# Designing a minibinder for a bacterial hemerythrin-like domain-containing protein

Target, a bacterial hemerythrin-like domain-containing protein: MPERTISTMFDEDHARLDALFTSFQTLKRTDFPEATRAFLAFTAGLRRHVVWEEEVLFPLWERASGMTGGGPTIVMRSEHREIGDWLDAIQRKIQAQNPDTEREEATLLDLLDRHNMSEEEVLYPEMDRMISPEEREAAFRAMEQIA

Starting binder: MSKEIIKLIKELLEVAKDDPEDYEEAIELIGWLLFLLFFGGRSPEEVEKILRRLIKRFKKRRKRKRRFRRRFRRR

Predicted complex (target, then binder):
Amino acid sequence: MPERTISTMFDEDHARLDALFTSFQTLKRTDFPEATRAFLAFTAGLRRHVVWEEEVLFPLWERASGMTGGGPTIVMRSEHREIGDWLDAIQRKIQAQNPDTEREEATLLDLLDRHNMSEEEVLYPEMDRMISPEEREAAFRAMEQIA
Amino acid sequence: MSKEIIKLIKELLEVAKDDPEDYEEAIELIGWLLFLLFFGGRSPEEVEKILRRLIKRFKKRRKRKRRFRRRFRRR
Repeated sequence: MPERTISTMFDEDHARLDALFTSFQTLKRTDFPEATRAFLAFTAGLRRHVVWEEEVLFPLWERASGMTGGGPTIVMRSEHREIGDWLDAIQRKIQAQNPDTEREEATLLDLLDRHNMSEEEVLYPEMDRMISPEEREAAFRAMEQIA
Repeated sequence: MSKEIIKLIKELLEVAKDDPEDYEEAIELIGWLLFLLFFGGRSPEEVEKILRRLIKRFKKRRKRKRRFRRRFRRR
């Protein structure tokens, strides 16, 4: 029975979100209503993922590492704002029934690839090393309470 | 600092050099990894493993970007 860690939970959430975005890209010109549903699910899931990170994970890492108010999480928070801007750009086109979003998609995916790599290869494994199983389960409980 | 870590840092920067955003990202990640090595309690072996994964992922990204550029240039 696999133990749930920060890495396994959040890497799996990244993969789930990637699959939703791929569904949007695949369907947007052959089944626009279904593509729209995939994009909305992607956006809602990504925004929740960001809230989990900014309200629970990043503060916990900052306290555990001693880098209060500094370090890589400042960059990651800024990247979250930039990601949000590109989501809004795509959403506006989708609301206008416009599937011509390839430029925005390419920019968003490049940003996500860079952002997610830092989290998956450094932040999440470092957190798994630094925090206790008890602290990890408390973090999971806190995330469950976020709507 | 171990010779292997220096070798891996050089390799990562070489892979990233053709894209300014990739290069900037590589520099930032190296800085973070060196901080973890010297102040964050990470062993040289752990840092080496991370560097090898980063190199693999940067090479995959570079390969994807080269295929994209070739398709557009050949149209």

Nothing here is measured: every structure and every effect on binding is a model's prediction.

## 1. L54M/R57M

Problem: Is the L54M/R57M variant predicted to bind worse than the starting design, the first incumbent?

Solution: Yes, far worse. Binder L54 and R57 both rest against target M117 and E121, and R57 forms salt bridges with target E120 and E121. With methionine at both of these helix 3 positions, the binder cannot be placed reliably, and neither change can be blamed alone. The incumbent stays.

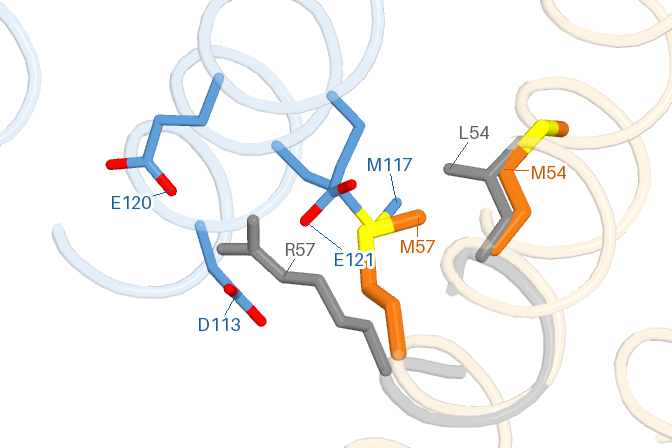
L54M/R57M overlaid on the incumbent's pose, with old side chains gray, new ones orange, and target D113, M117, E120 and E121 blue. These views use one predicted model apiece and draw its polar contacts as dashes; the description keeps to bonds found in a majority of the models.

## 2. R53V/F58Y

Problem: How is predicted binding affected by R53V/F58Y?

Solution: Very negatively. Binder R53 forms a salt bridge and a backbone hydrogen bond with target E121, while binder F58 touches target M117. A valine side chain can make neither bond, and tyrosine adds a polar hydroxyl. No dependable arrangement emerges to separate their effects, and both are dropped.

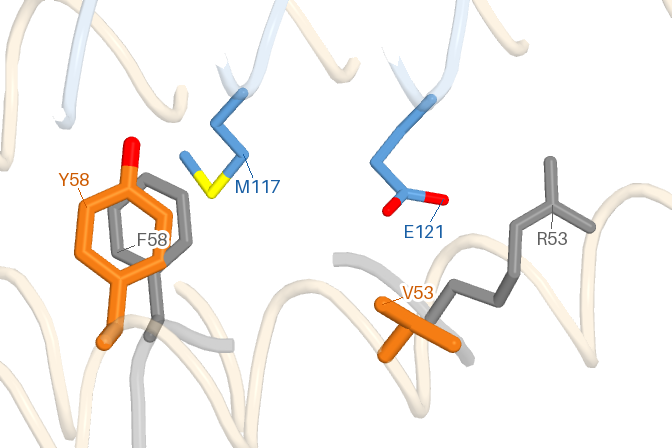
R53V/F58Y beside target M117 and E121.

## 3. R61H

Problem: If you try R61H in the binder, what outcome do you anticipate?

Solution: A predicted improvement. On helix 3, R61 pairs with target D113 and lies against target R114. H61 hydrogen-bonds to target D110 and D113 and still touches R114. A compact, mostly neutral ring plausibly suits this patch of mixed charges. Elsewhere, binder D22 gains a salt bridge to target R114 and binder F72 reaches target E102, though binder E25 now sits near the similarly charged target E79. R61H is kept.

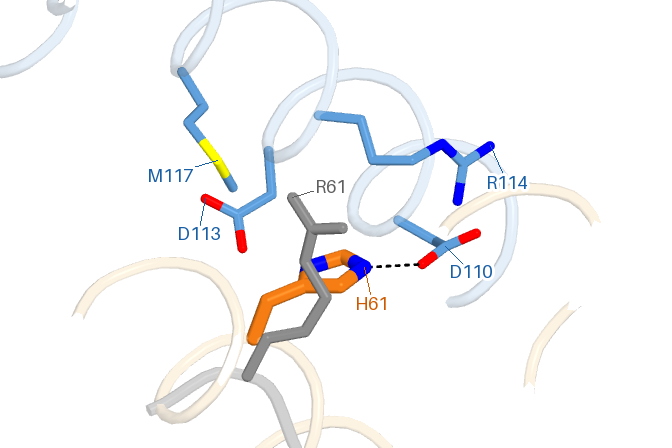
R61H among target D110, D113, R114 and M117.

## 4. E25L/F72Y

Problem: Imagine a binder that differs from the incumbent only by E25L/F72Y. How does its affinity compare?

Solution: Predicted affinity is comparable. On helix 2, L25 keeps the contact with target R114, shedding both the repulsion from target E79 and a hydrogen bond to target S118, effects that may cancel. Binder Y72 loses phenylalanine's contact with target E102. The incumbent stays.

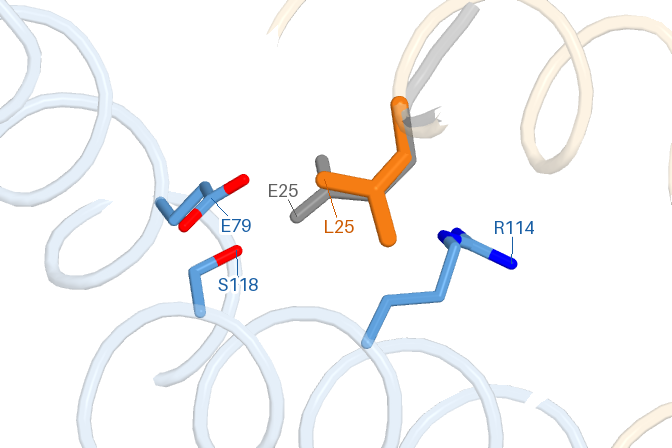
E25L near target E79, R114 and S118.

## 5. W32M/L54F/F72W

Problem: Is the W32M/L54F/F72W variant expected to bind worse?

Solution: Yes, much worse. W32 on helix 2 spans a hydrophobic patch of target W61, P72, M76, V122 and L123, where the smaller methionine reaches only P72 and V122. Binder F54 retains target M117 and E121, and binder W72 trades target E102 for R103. Binder L29 also leaves target S118. Poorer coverage of the patch may contribute, but no change is isolated. All are discarded.

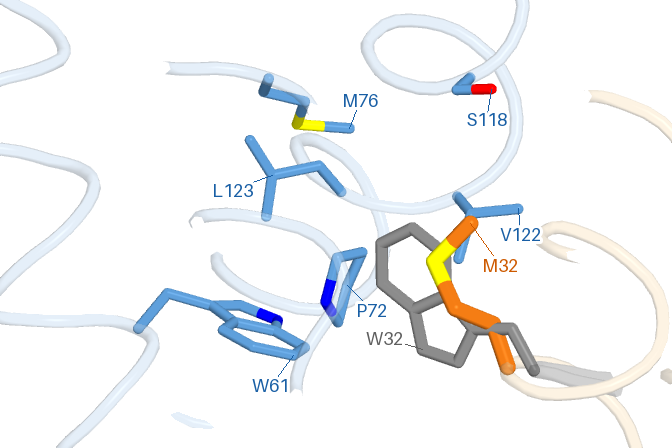
W32M with target W61, P72, M76, V122 and L123.

## 6. L36F/F68Y

Problem: How does L36F/F68Y affect modelled binding?

Solution: Positively. On helix 2, F36 keeps leucine's contact with target E126 and adds target V122, while binder W32 gains target V75 and lets go of W61 and V122. Binder Y68 touches target A106, as phenylalanine does. The larger side chain at 36 may fill the hydrophobic surface better, though either change could be responsible. Both carry forward.

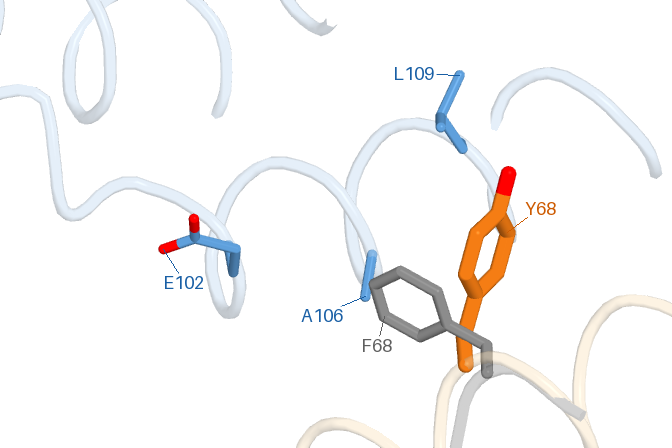
F68Y beside target E102, A106 and L109.

## 7. L54M

Problem: What do you anticipate from L54M alone?

Solution: A steep predicted decline. Binder L54 touches target M117 and E121, whereas M54 keeps only E121. Binder W32 regains target V122, yet that does not rescue the variant. Since both side chains are hydrophobic, leucine's branched shape probably seats helix 3 in a way that flexible methionine cannot. This change could by itself account for variant 1. L54 stays.

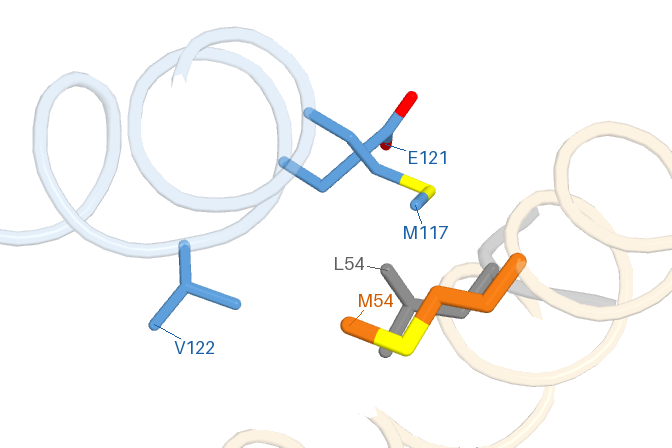
L54M near target M117, E121 and V122.

## 8. K56V

Problem: Suppose only K56V separates a variant from the incumbent. How do their affinities compare?

Solution: Computed affinity is roughly unchanged. Although position 56 lies between interface residues on helix 3, neither lysine nor valine makes lasting contact with the target, which probably explains the indifference. The change is not adopted.

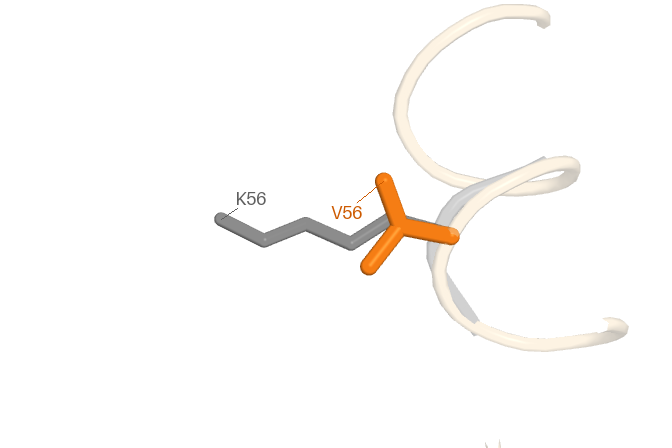
K56V, with no target residue near enough to show.

## 9. L54M/R75W

Problem: Is L54M/R75W predicted to weaken binding?

Solution: Yes, greatly. Where binder L54 meets target M117 and E121, M54 only grazes M117. The binder's last residue, 75, has no stable contact as arginine or tryptophan, and binder R42 stops leaning on target R129. Given variant 7, L54M is the likely cause. The incumbent stays.

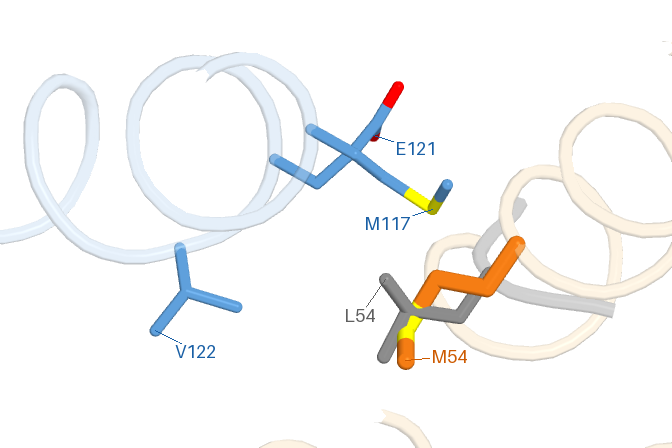
L54M alongside target M117, E121 and V122.

## 10. R42E/F58I

Problem: How is predicted binding affected by R42E/F58I?

Solution: Hardly at all. In the binder's loop, R42 forms a salt bridge with target E126 but sits near the positive target R129. E42 reverses this, pairing with R129 beside the negative E126, so either charge brings both attraction and repulsion. Binder I58 preserves the contact with target M117, while binder D22 loses its bridge to target R114. Neither change is kept.

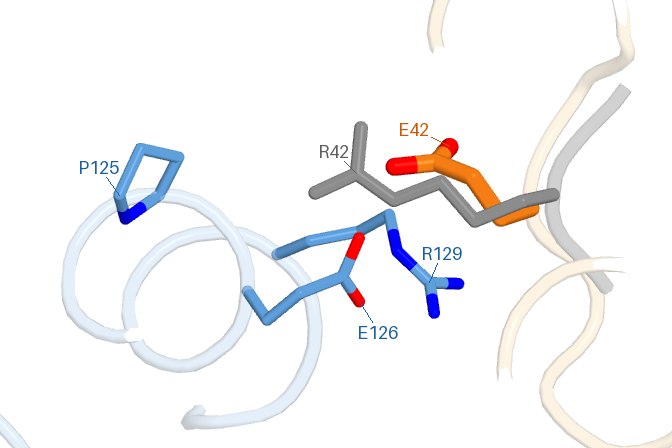
R42E near target P125, E126 and R129.

## 11. R42M/R57N

Problem: If you try R42M/R57N, what do you expect for binding?

Solution: Essentially no predicted change. Binder M42 touches target E126 without arginine's attraction or repulsion. Binder N57 gives up the salt bridges to target E120 and E121, but hydrogen-bonds to E121 and still meets target M117. Those bridges appear dispensable, at least in this combination. The incumbent stays.

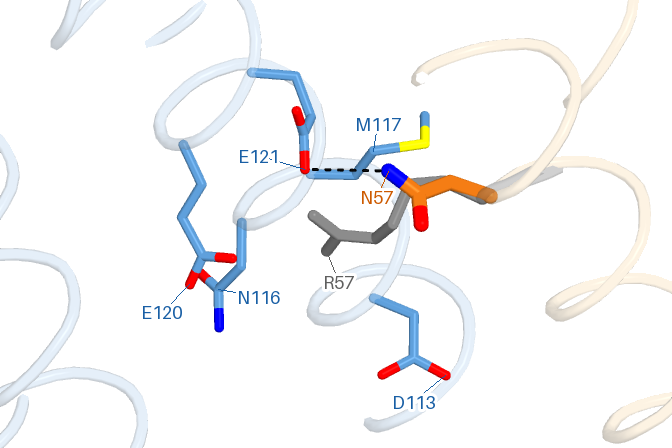
R57N with target M117, E120 and E121.

## 12. F58E/H61W/R64K

Problem: Picture the incumbent with F58E/H61W/R64K. How does its affinity compare?

Solution: Predicted affinity is far lower. In the incumbent, F58 covers target M117, H61 hydrogen-bonds to target D110 and D113, and R64 just brushes D113. The variant has no trustworthy placement. A charge against hydrophobic M117 and a bulky ring in histidine's place are both plausible liabilities, but neither is tested alone. All are dropped.

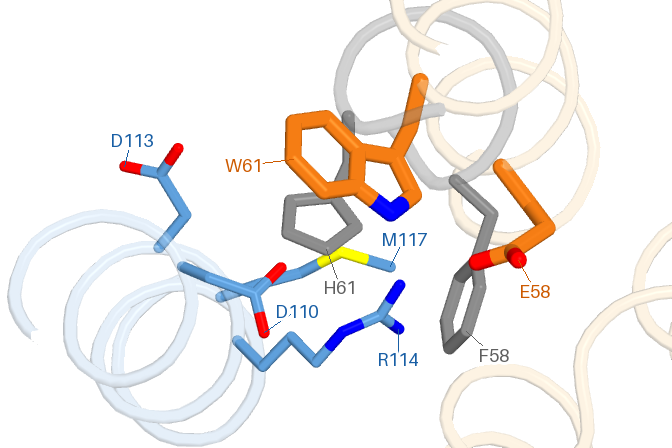
F58E/H61W among target D110, D113, R114 and M117.

## 13. R53W/L54R

Problem: Is the R53W/L54R variant expected to bind worse?

Solution: Yes, by a wide margin. Tryptophan cannot reproduce binder R53's salt bridge to target E121, and arginine puts a charge where binder L54 meets target M117. The model settles on no convincing complex, so these explanations are inferences from the incumbent, which stays.

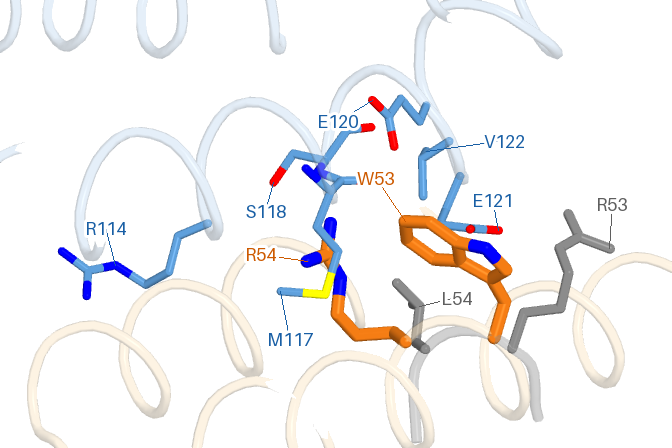
R53W/L54R overlaid on the incumbent's pose, near target M117, S118, E120 and E121.

## 14. F58Y

Problem: How does F58Y alone affect computed binding?

Solution: It doesn't, really. Binder Y58 lies against target M117 just as phenylalanine does, so the hydroxyl seems tolerated. This points to R53V as the likelier cause of the decline in variant 2, although the surrounding design differs. F58 stays.

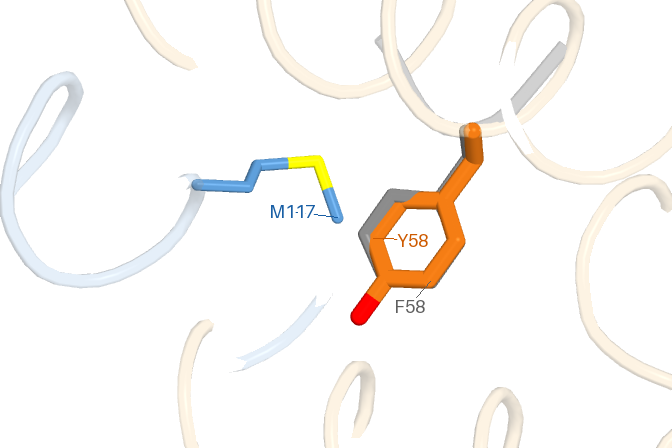
F58Y beside target M117.

## 15. R57W/F72K

Problem: What outcome do you anticipate from R57W/F72K?

Solution: Predicted binding stays about level. Binder W57 abandons the bridges to target E120 and E121 and lies across target D113, R114 and M117, while binder K72 loses target E102. New surface contact may offset the lost charge pairs. Binder L29 also gains target M117 as binder L54 loses it, suggesting that L54's value goes beyond that one contact. Neither change is kept.

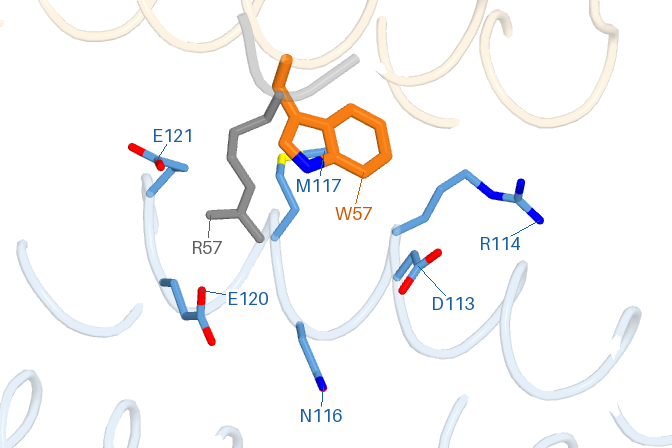
R57W with target D113, R114, M117, E120 and E121.

## 16. F36N/L54F

Problem: Imagine a version that differs from the incumbent only by F36N/L54F. How does its affinity compare?

Solution: Modelled affinity is much lower. Small, polar asparagine replaces the binder ring that covers target V122 and E126, and a bulkier ring replaces the leucine beside target M117 and E121. The variant's position is too uncertain to read new contacts. Either change could hurt, though L54F also appears in variant 5. The incumbent stays.

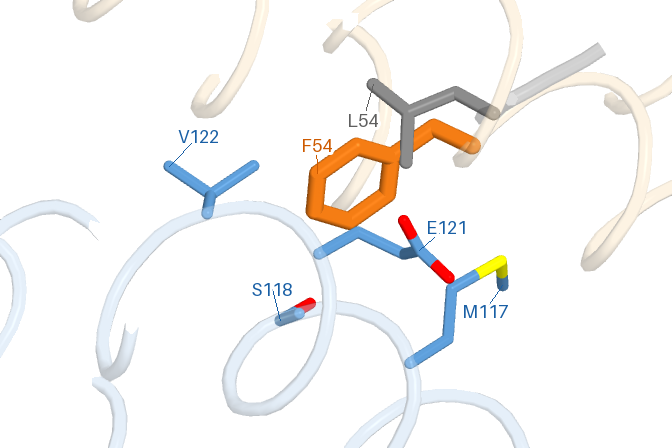
L54F overlaid on the incumbent's pose, near target M117, S118, E121 and V122.

## 17. E25K/E28Q/G40R

Problem: Is the E25K/E28Q/G40R variant predicted to bind worse?

Solution: No, better. On helix 2, K25 turns repulsion from target E79 into a salt bridge and, unlike leucine in variant 4, keeps the hydrogen bond to target S118. Binder Q28 only skims target V75 and E79, where glutamate rests on V75. Binder R40 adds a hydrogen bond to the backbone of target S65, while its own backbone still bonds to target R129. Binder H61 and K65 lose their bonds to target D110. The new polar links plausibly outweigh those losses, though no single change can take the credit. All carry forward.

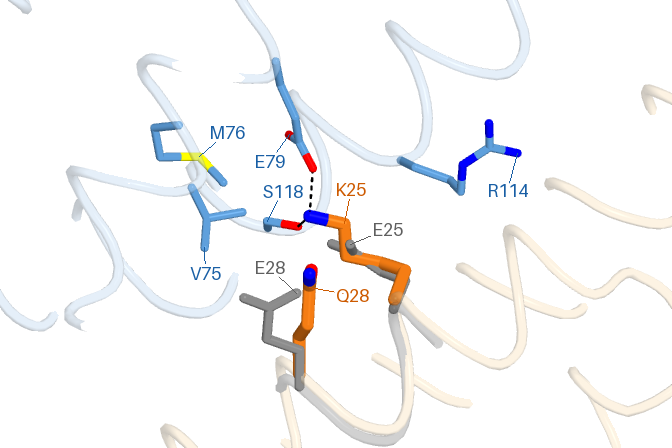
E25K/E28Q near target V75, E79, R114 and S118.

## 18. R42L/R74L

Problem: How is predicted binding affected by R42L/R74L?

Solution: Positively. Binder L42 gives up the bridge to target E126 but rests on target R129 without repulsion. In the binder's tail, L74 settles against target E102 and R103, where arginine has no steady partner. Binder Q28 also closes on target V75. Earlier variants replacing R42 are neutral, which hints that L74 contributes, but neither change is isolated. Both are kept.

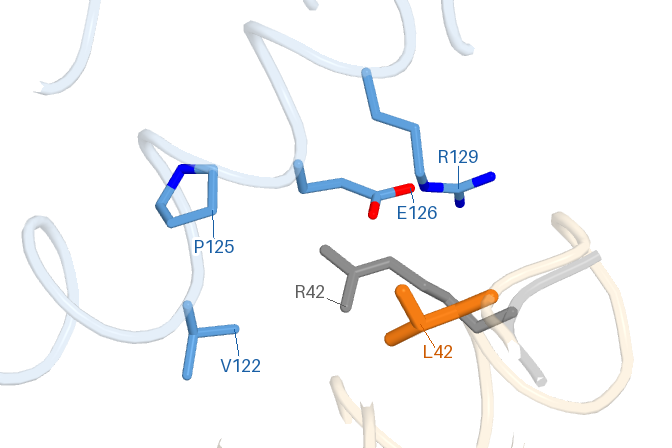
R42L beside target V122, P125, E126 and R129.

## What the target asks of a binder

The best design is variant 18, which carries E25K/E28Q/L36F/G40R/R42L/R61H/F68Y/R74L and is predicted to bind far better than the start, with a confidently modelled interface.

Final binder: MSKEIIKLIKELLEVAKDDPEDYEKAIQLIGWLLFFLFFRGLSPEEVEKILRRLIKRFKKHRKRKRRYRRRFRLR

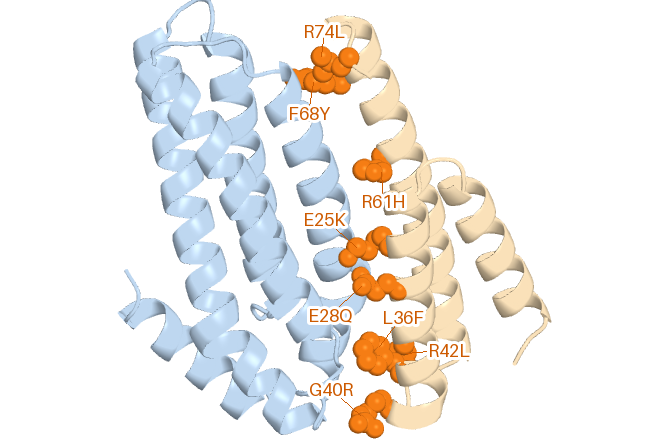
The whole final complex, with the target pale blue, the binder pale orange and side chains that differ from the start as orange spheres.

On binder helix 2, the predictions favor large aromatics, W32 and F36, over the hydrophobic patch of target W61, P72, V75, M76, V122 and L123. Polar partners flank them: binder K25 for target E79 and S118, binder E21 and D22 for target R114, and binder R40 for the backbone of target S65.

On helix 3, they favor leucine at 54 beside target M117, arginine at 53 for target E121, and histidine at 61 against target D110 and D113. Binder Y68 and L74 extend the interface around target E102, and uncharged binder L42 sits by target R129, though each arrives with another change. Binder positions 56, 57 and 72 look permissive, and 58 accepts phenylalanine, tyrosine or isoleucine.

Above all, the predictions argue against replacing binder L54, even with methionine. Less certainly, since the evidence comes from combined changes, they discourage shrinking binder W32 or F36, removing the charge at 53, or putting an acid at 58 alongside a bulky ring at 61.